A minibinder for an NmrA-like domain-containing protein

A tryptophan in a loop is the most distinctive residue of this site on the target, an NmrA-like domain-containing protein. Methionine-bearing helices complete much of the surface facing the 65-residue, three-helix binder.

Target sequence: MSNLLVTGANGKLGRHVVSLLLEAGKDHIIAASRDTAKLADLAAKGSETRRVDFDDAGSLAEAFKGVDRVLIISTDAHGLGQRLTQHKAAVQAAAEAGTEIVYTSMTKPETSAVIFAPDHAGTEQAILDSGAPYTILRNAWYQENLFMNLPAAFASGTLYTSAGDGKLSHVSRADAARAAAAALSKPAANQTLTITGPELLTTQQIADLASEIVGKPLAVVNLSDEQLAGGMKAAGVPEAIVPMLVSFDTNTREGGFDILTHDVEALTGRKPEALRVFLEANKAAF

Starting binder: MTEEDIKSLKKTLKEMLKELDDDHPEIKKFLQKLIDKFDGDEEEAEKGAFAFSKVGMIYNVIFDI

All structures here are computed, and designs are judged on predictions of the interface, not on measured affinities. Each variant is built on and compared with the baseline, the best design so far. Replaced residues are the binder's, and the partners they touch are the target's.

The first variant is Met1Tyr + Phe52Tyr + Gly56Val + Ile62Arg. Met1 rests on Ala155 and Phe52 on Ala152, while Gly56 grazes Met148 and Ile62 grazes Asp76. It comes out far behind in the prediction. No reliable complex emerges, so the responsible replacement cannot be identified.

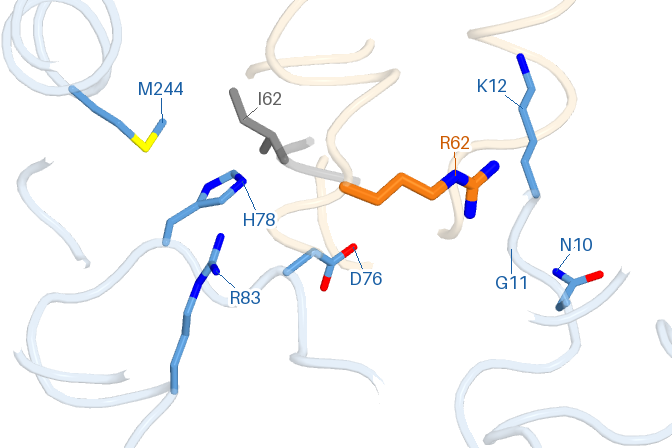
Ile62Arg near target Asp76, His78 and Arg83, with the old side chain gray, the new one orange and target residues blue. These views use one predicted model apiece and draw its polar contacts as dashes; the text goes by what most predictions agree on, which may be fewer bonds.

Asp5Asn + Glu46Ser + Ile62Val + Ile65Leu changes one residue lying against Ala155, two that brush Ser156 and Asp76, and a terminus without a steady partner. The variant ranks lower. Asn5 keeps its contact, Ser46 has none, Val62 makes only glancing ones, and the Leu65 backbone hydrogen-bonds to Lys12. These contacts do not explain the decline.

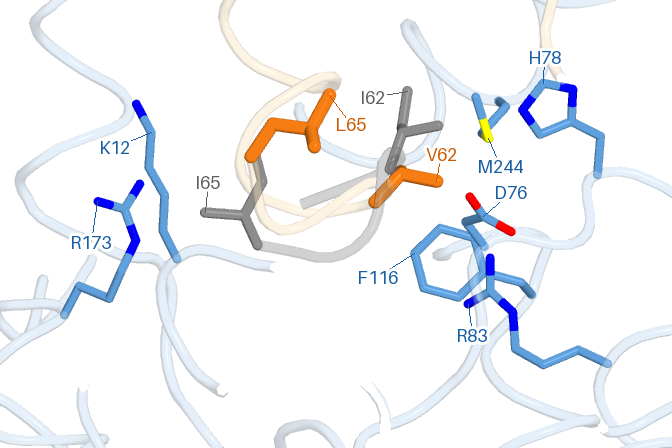
Ile65Leu and Ile62Val with target Lys12, Asp76, Arg83 and Phe116.

Ala51Arg replaces a small helix 3 residue just within reach of Ala235 and Val237. The calculation strongly disfavors it and finds no dependable binding mode. A long, charged side chain probably cannot fit beside this nonpolar patch.

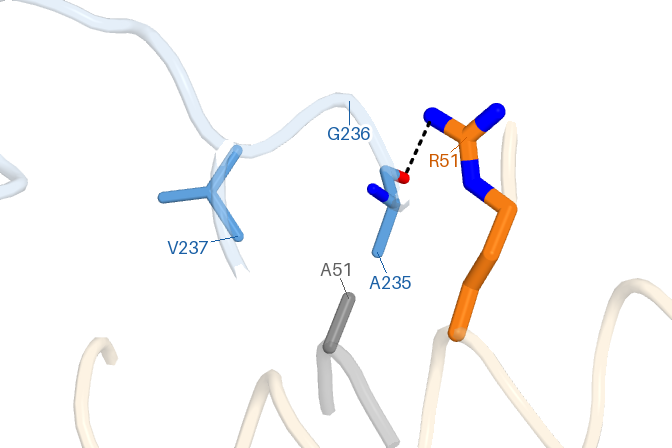
Ala51Arg beside target Ala235, Gly236 and Val237.

Leu9Phe enlarges a helix 1 residue that sits against Pro151 and Ala152. The ranking is essentially unchanged, and leucine stays. The ring keeps both partners and adds Ala155, so this patch seems to accept extra bulk without rewarding it.

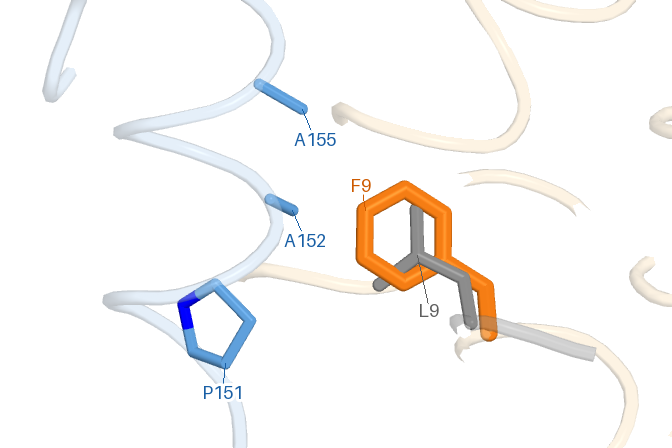
Leu9Phe with target Pro151, Ala152 and Ala155.

Leu9Tyr + Phe52Leu + Lys54Arg alters two residues that touch Ala152, plus a lysine that lies against Met232 and hydrogen-bonds to the Tyr160 backbone. This is expected to be a much weaker binder. The model cannot place it with confidence, which leaves the cause open.

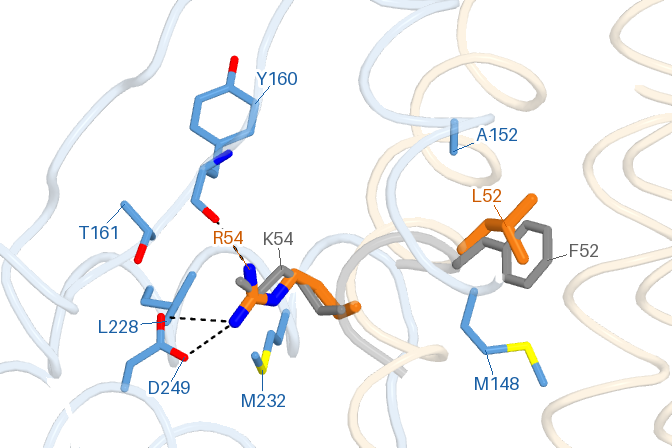
Lys54Arg and Phe52Leu with target Ala152, Tyr160, Met232 and Asp249.

In Phe30Leu + Phe52Met + Gly56Ser + Asn60Gln, the phenylalanines being replaced cover the Gly236 to Pro238 loop and Ala152, respectively. Gly56 skims Met148, and Asn60 only loosely approaches Asn145 and its surroundings. The modelled interface improves, making this the baseline. Leu30 retains Pro238, Met52 retains Ala152, and Ser56 nestles against Met148 and Asn149. Gln60 meets Trp141 and Tyr142 and hydrogen-bonds to Asn145 and the Tyr142 backbone. Its longer reach plausibly helps, although all four replacements share the credit.

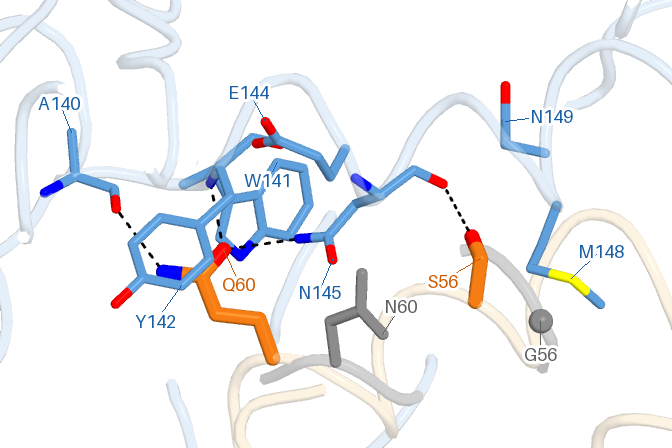
Asn60Gln and Gly56Ser with target Trp141, Tyr142, Asn145, Met148 and Asn149.

Ser53Gln lengthens a helix 3 residue whose backbone hydrogen-bonds to Asn149. It comes out ahead in the prediction and is kept. Gln53 preserves that bond, lies along Ala152, Ala153 and Leu159, and hydrogen-bonds to the backbone of Thr158 and Tyr160. Glutamine is apparently long enough to bring its amide to a target strand that serine cannot reach.

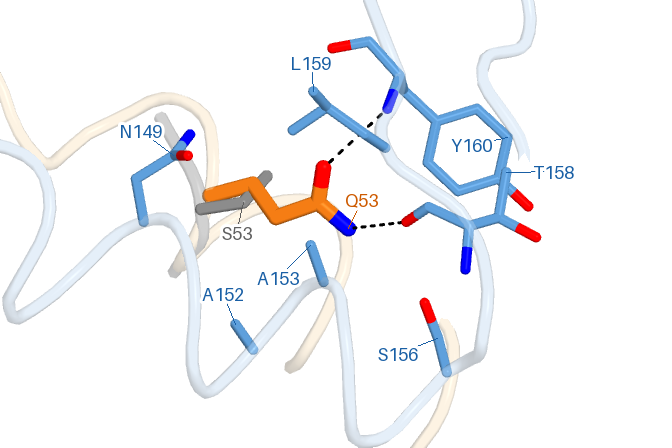
Ser53Gln with target Asn149, Ala152, Ala153 and Thr158 to Tyr160.

Next is Lys54Gln + Val55Tyr + Ile65Met. In this baseline, Lys54 touches Leu228 and Met232, bonds to the Tyr160 backbone and forms a salt bridge with Asp249. Val55 contacts Val237, and Ile65 contacts Ile73 and Ser74. The calculation favors the variant, and all three replacements carry forward. Gln54 keeps only Met232 and Met65 makes just light contacts, but Tyr55 spans Met148, Val237 and Leu245. The ring's wider nonpolar coverage may outweigh the lost salt bridge.

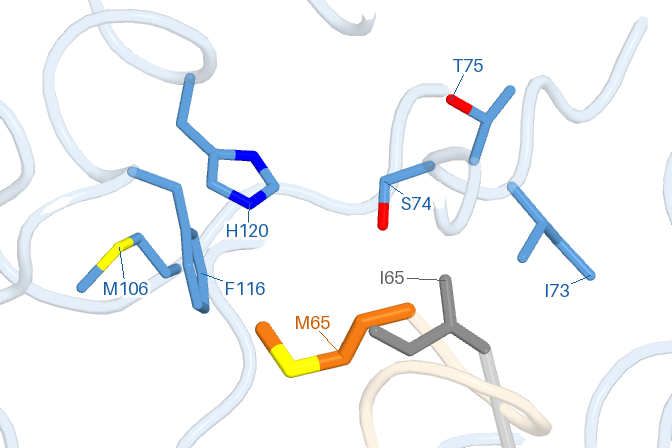
Ile65Met with target Ile73, Ser74, Met106, Phe116 and His120.

Asp5Glu + Lys33Arg + Ala51Gly + Ile62Leu involves Asp5 on Ala155, Lys33 bonded to the Gly236 backbone, Ala51 near Ala235 and Val237, and a now unengaged Ile62. It ranks far lower. Glu5 holds its contact and Leu62 gains His78, but Arg33 loses the hydrogen bond, and binder Lys37 loses its own to target Ala235. A looser hold on this region may contribute, as may glycine's tendency to destabilize helices.

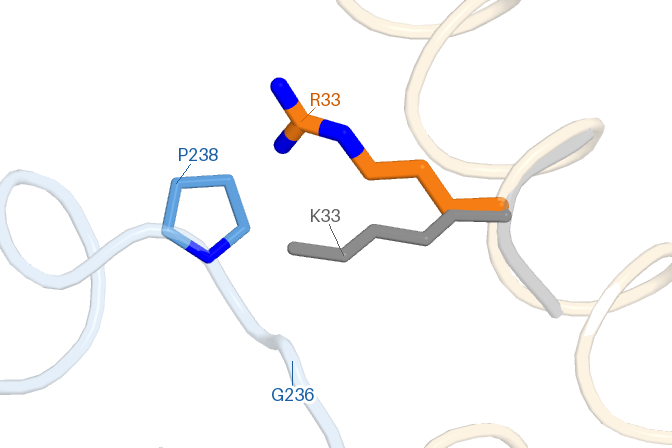
Lys33Arg near target Gly236 and Pro238.

Leu13Phe places a ring at a helix 1 position with no lasting target contact. The modelled interface deteriorates. Phe13 reaches Met148, but binder Leu30 and Met57 part from target Ile241 and Met244, suggesting that the added bulk shifts the helices.

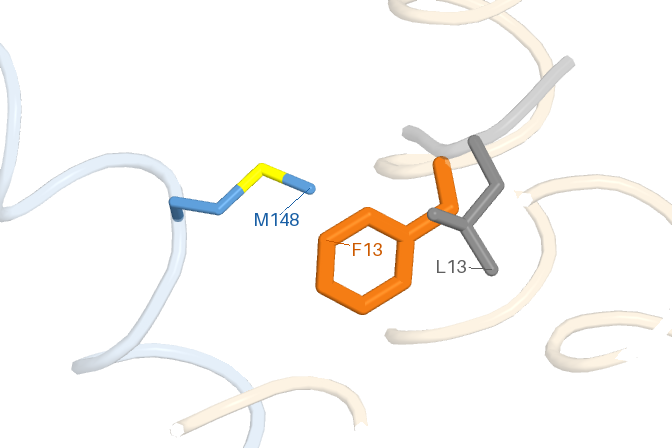
Leu13Phe next to target Met148.

Tyr59Glu + Phe63Tyr changes two helix 3 residues near target Lys12, which Tyr59 hardly reaches and Phe63 binds through a backbone-to-backbone hydrogen bond. The pair is expected to give a stronger binder and becomes the baseline. Glu59 forms a salt bridge with Lys12, while Tyr63 gives up the backbone bond and merely brushes Ile73 and Ser74. Charge pairing is the likeliest benefit, though neither replacement is tested alone.

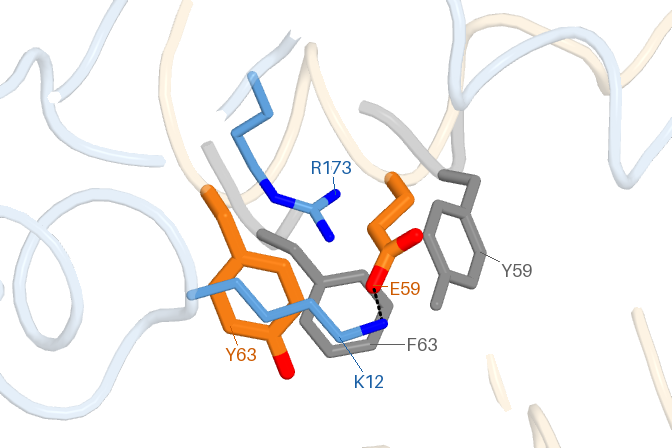
Tyr59Glu and Phe63Tyr with target Lys12 and Arg173.

Met1Ala + Gln60Asn + Tyr63Thr shortens Met1 on Ala155, the loosely engaged Tyr63, and Gln60, which touches Trp141 and Tyr142 and bonds to Asn145 and the Ala140 and Tyr142 backbone. The prediction puts it behind. Ala1 keeps its contact and Thr63 gains target Leu13, Tyr142 and Arg173, but Asn60 retains only the Asn145 bond. Asparagine, as in the starting binder, seems too short to engage the tryptophan loop.

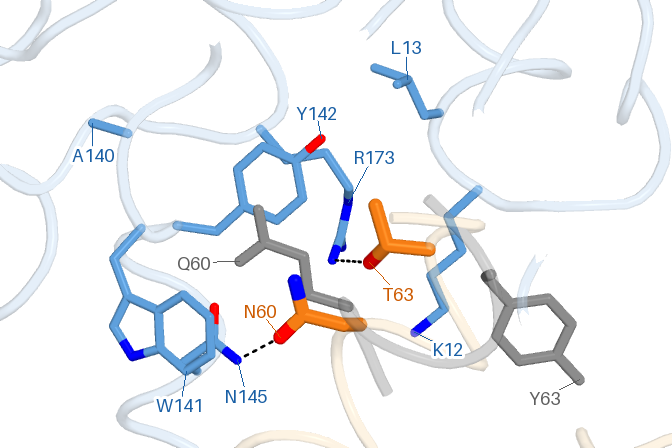
Gln60Asn and Tyr63Thr with target Trp141, Tyr142, Asn145 and Arg173.

Gly48Ala adds a methyl group in helix 3, where the glycine has no regular partner. The variant ranks about level and is not adopted. Ala48 also stays clear of the target, and any gain in helix stability goes unrewarded.

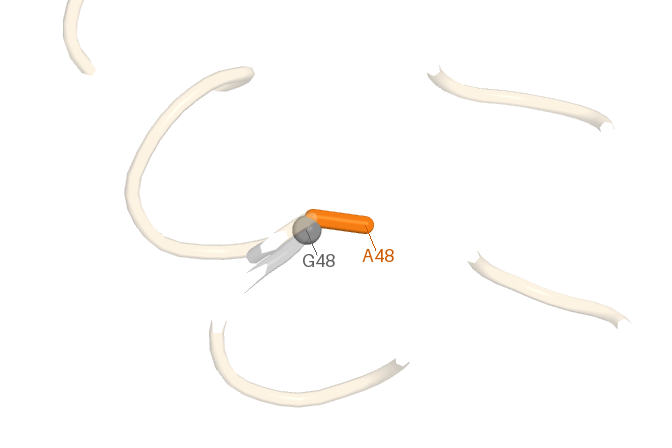
Gly48Ala, with no target residue close enough to draw.

His24Tyr + Gly48Ala pairs that same replacement with one at a loop histidine hydrogen-bonded to Asp76. The calculation shows no real preference, so the baseline stands. Tyr24 keeps the bond and also leans on Asp76, suggesting that either side chain can serve.

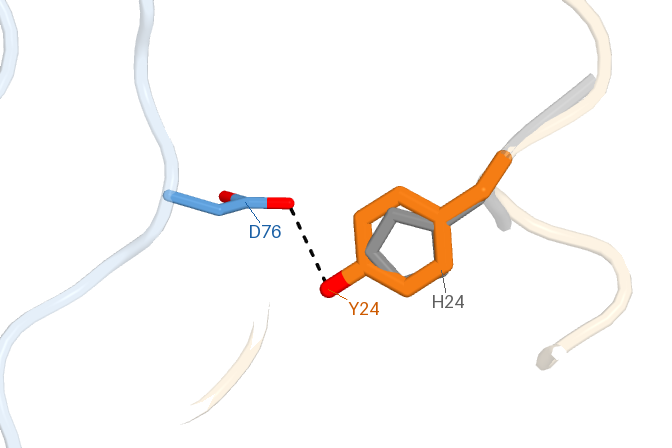
His24Tyr with target Asp76.

The best design overall carries Phe30Leu + Phe52Met + Ser53Gln + Lys54Gln + Val55Tyr + Gly56Ser + Tyr59Glu + Asn60Gln + Phe63Tyr + Ile65Met. It ranks far above the start, with a confidently predicted interface.

Final binder: MTEEDIKSLKKTLKEMLKELDDDHPEIKKLLQKLIDKFDGDEEEAEKGAFAMQQYSMIEQVIYDM

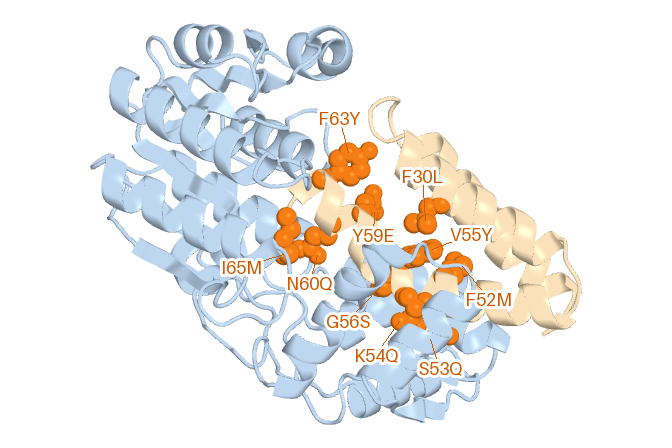
The final complex, with the target pale blue, the binder pale orange and side chains that differ from the start as orange spheres.

The predictions favor a binder whose third helix carries the interface, with long amides reaching the target's backbone. Glutamine at binder position 53, facing target Thr158 and Tyr160, has the clearest support. Glutamine at 60 beside target Trp141, serine at 56 against target Asn149, an aromatic ring at 55 and an acid at 59 opposite target Lys12 all belong to favored combinations. Nonpolar side chains at binder positions 50, 52, 57 and 61 cover target Met232, Met148, Trp141 and Phe248.

The calculation argues against arginine at binder position 51 and phenylalanine at 13, and, less certainly, against shortening Gln60 or changing Lys33 and Ala51 together. Larger side chains at 9, 24 and 48 bring no predicted gain in the forms tried.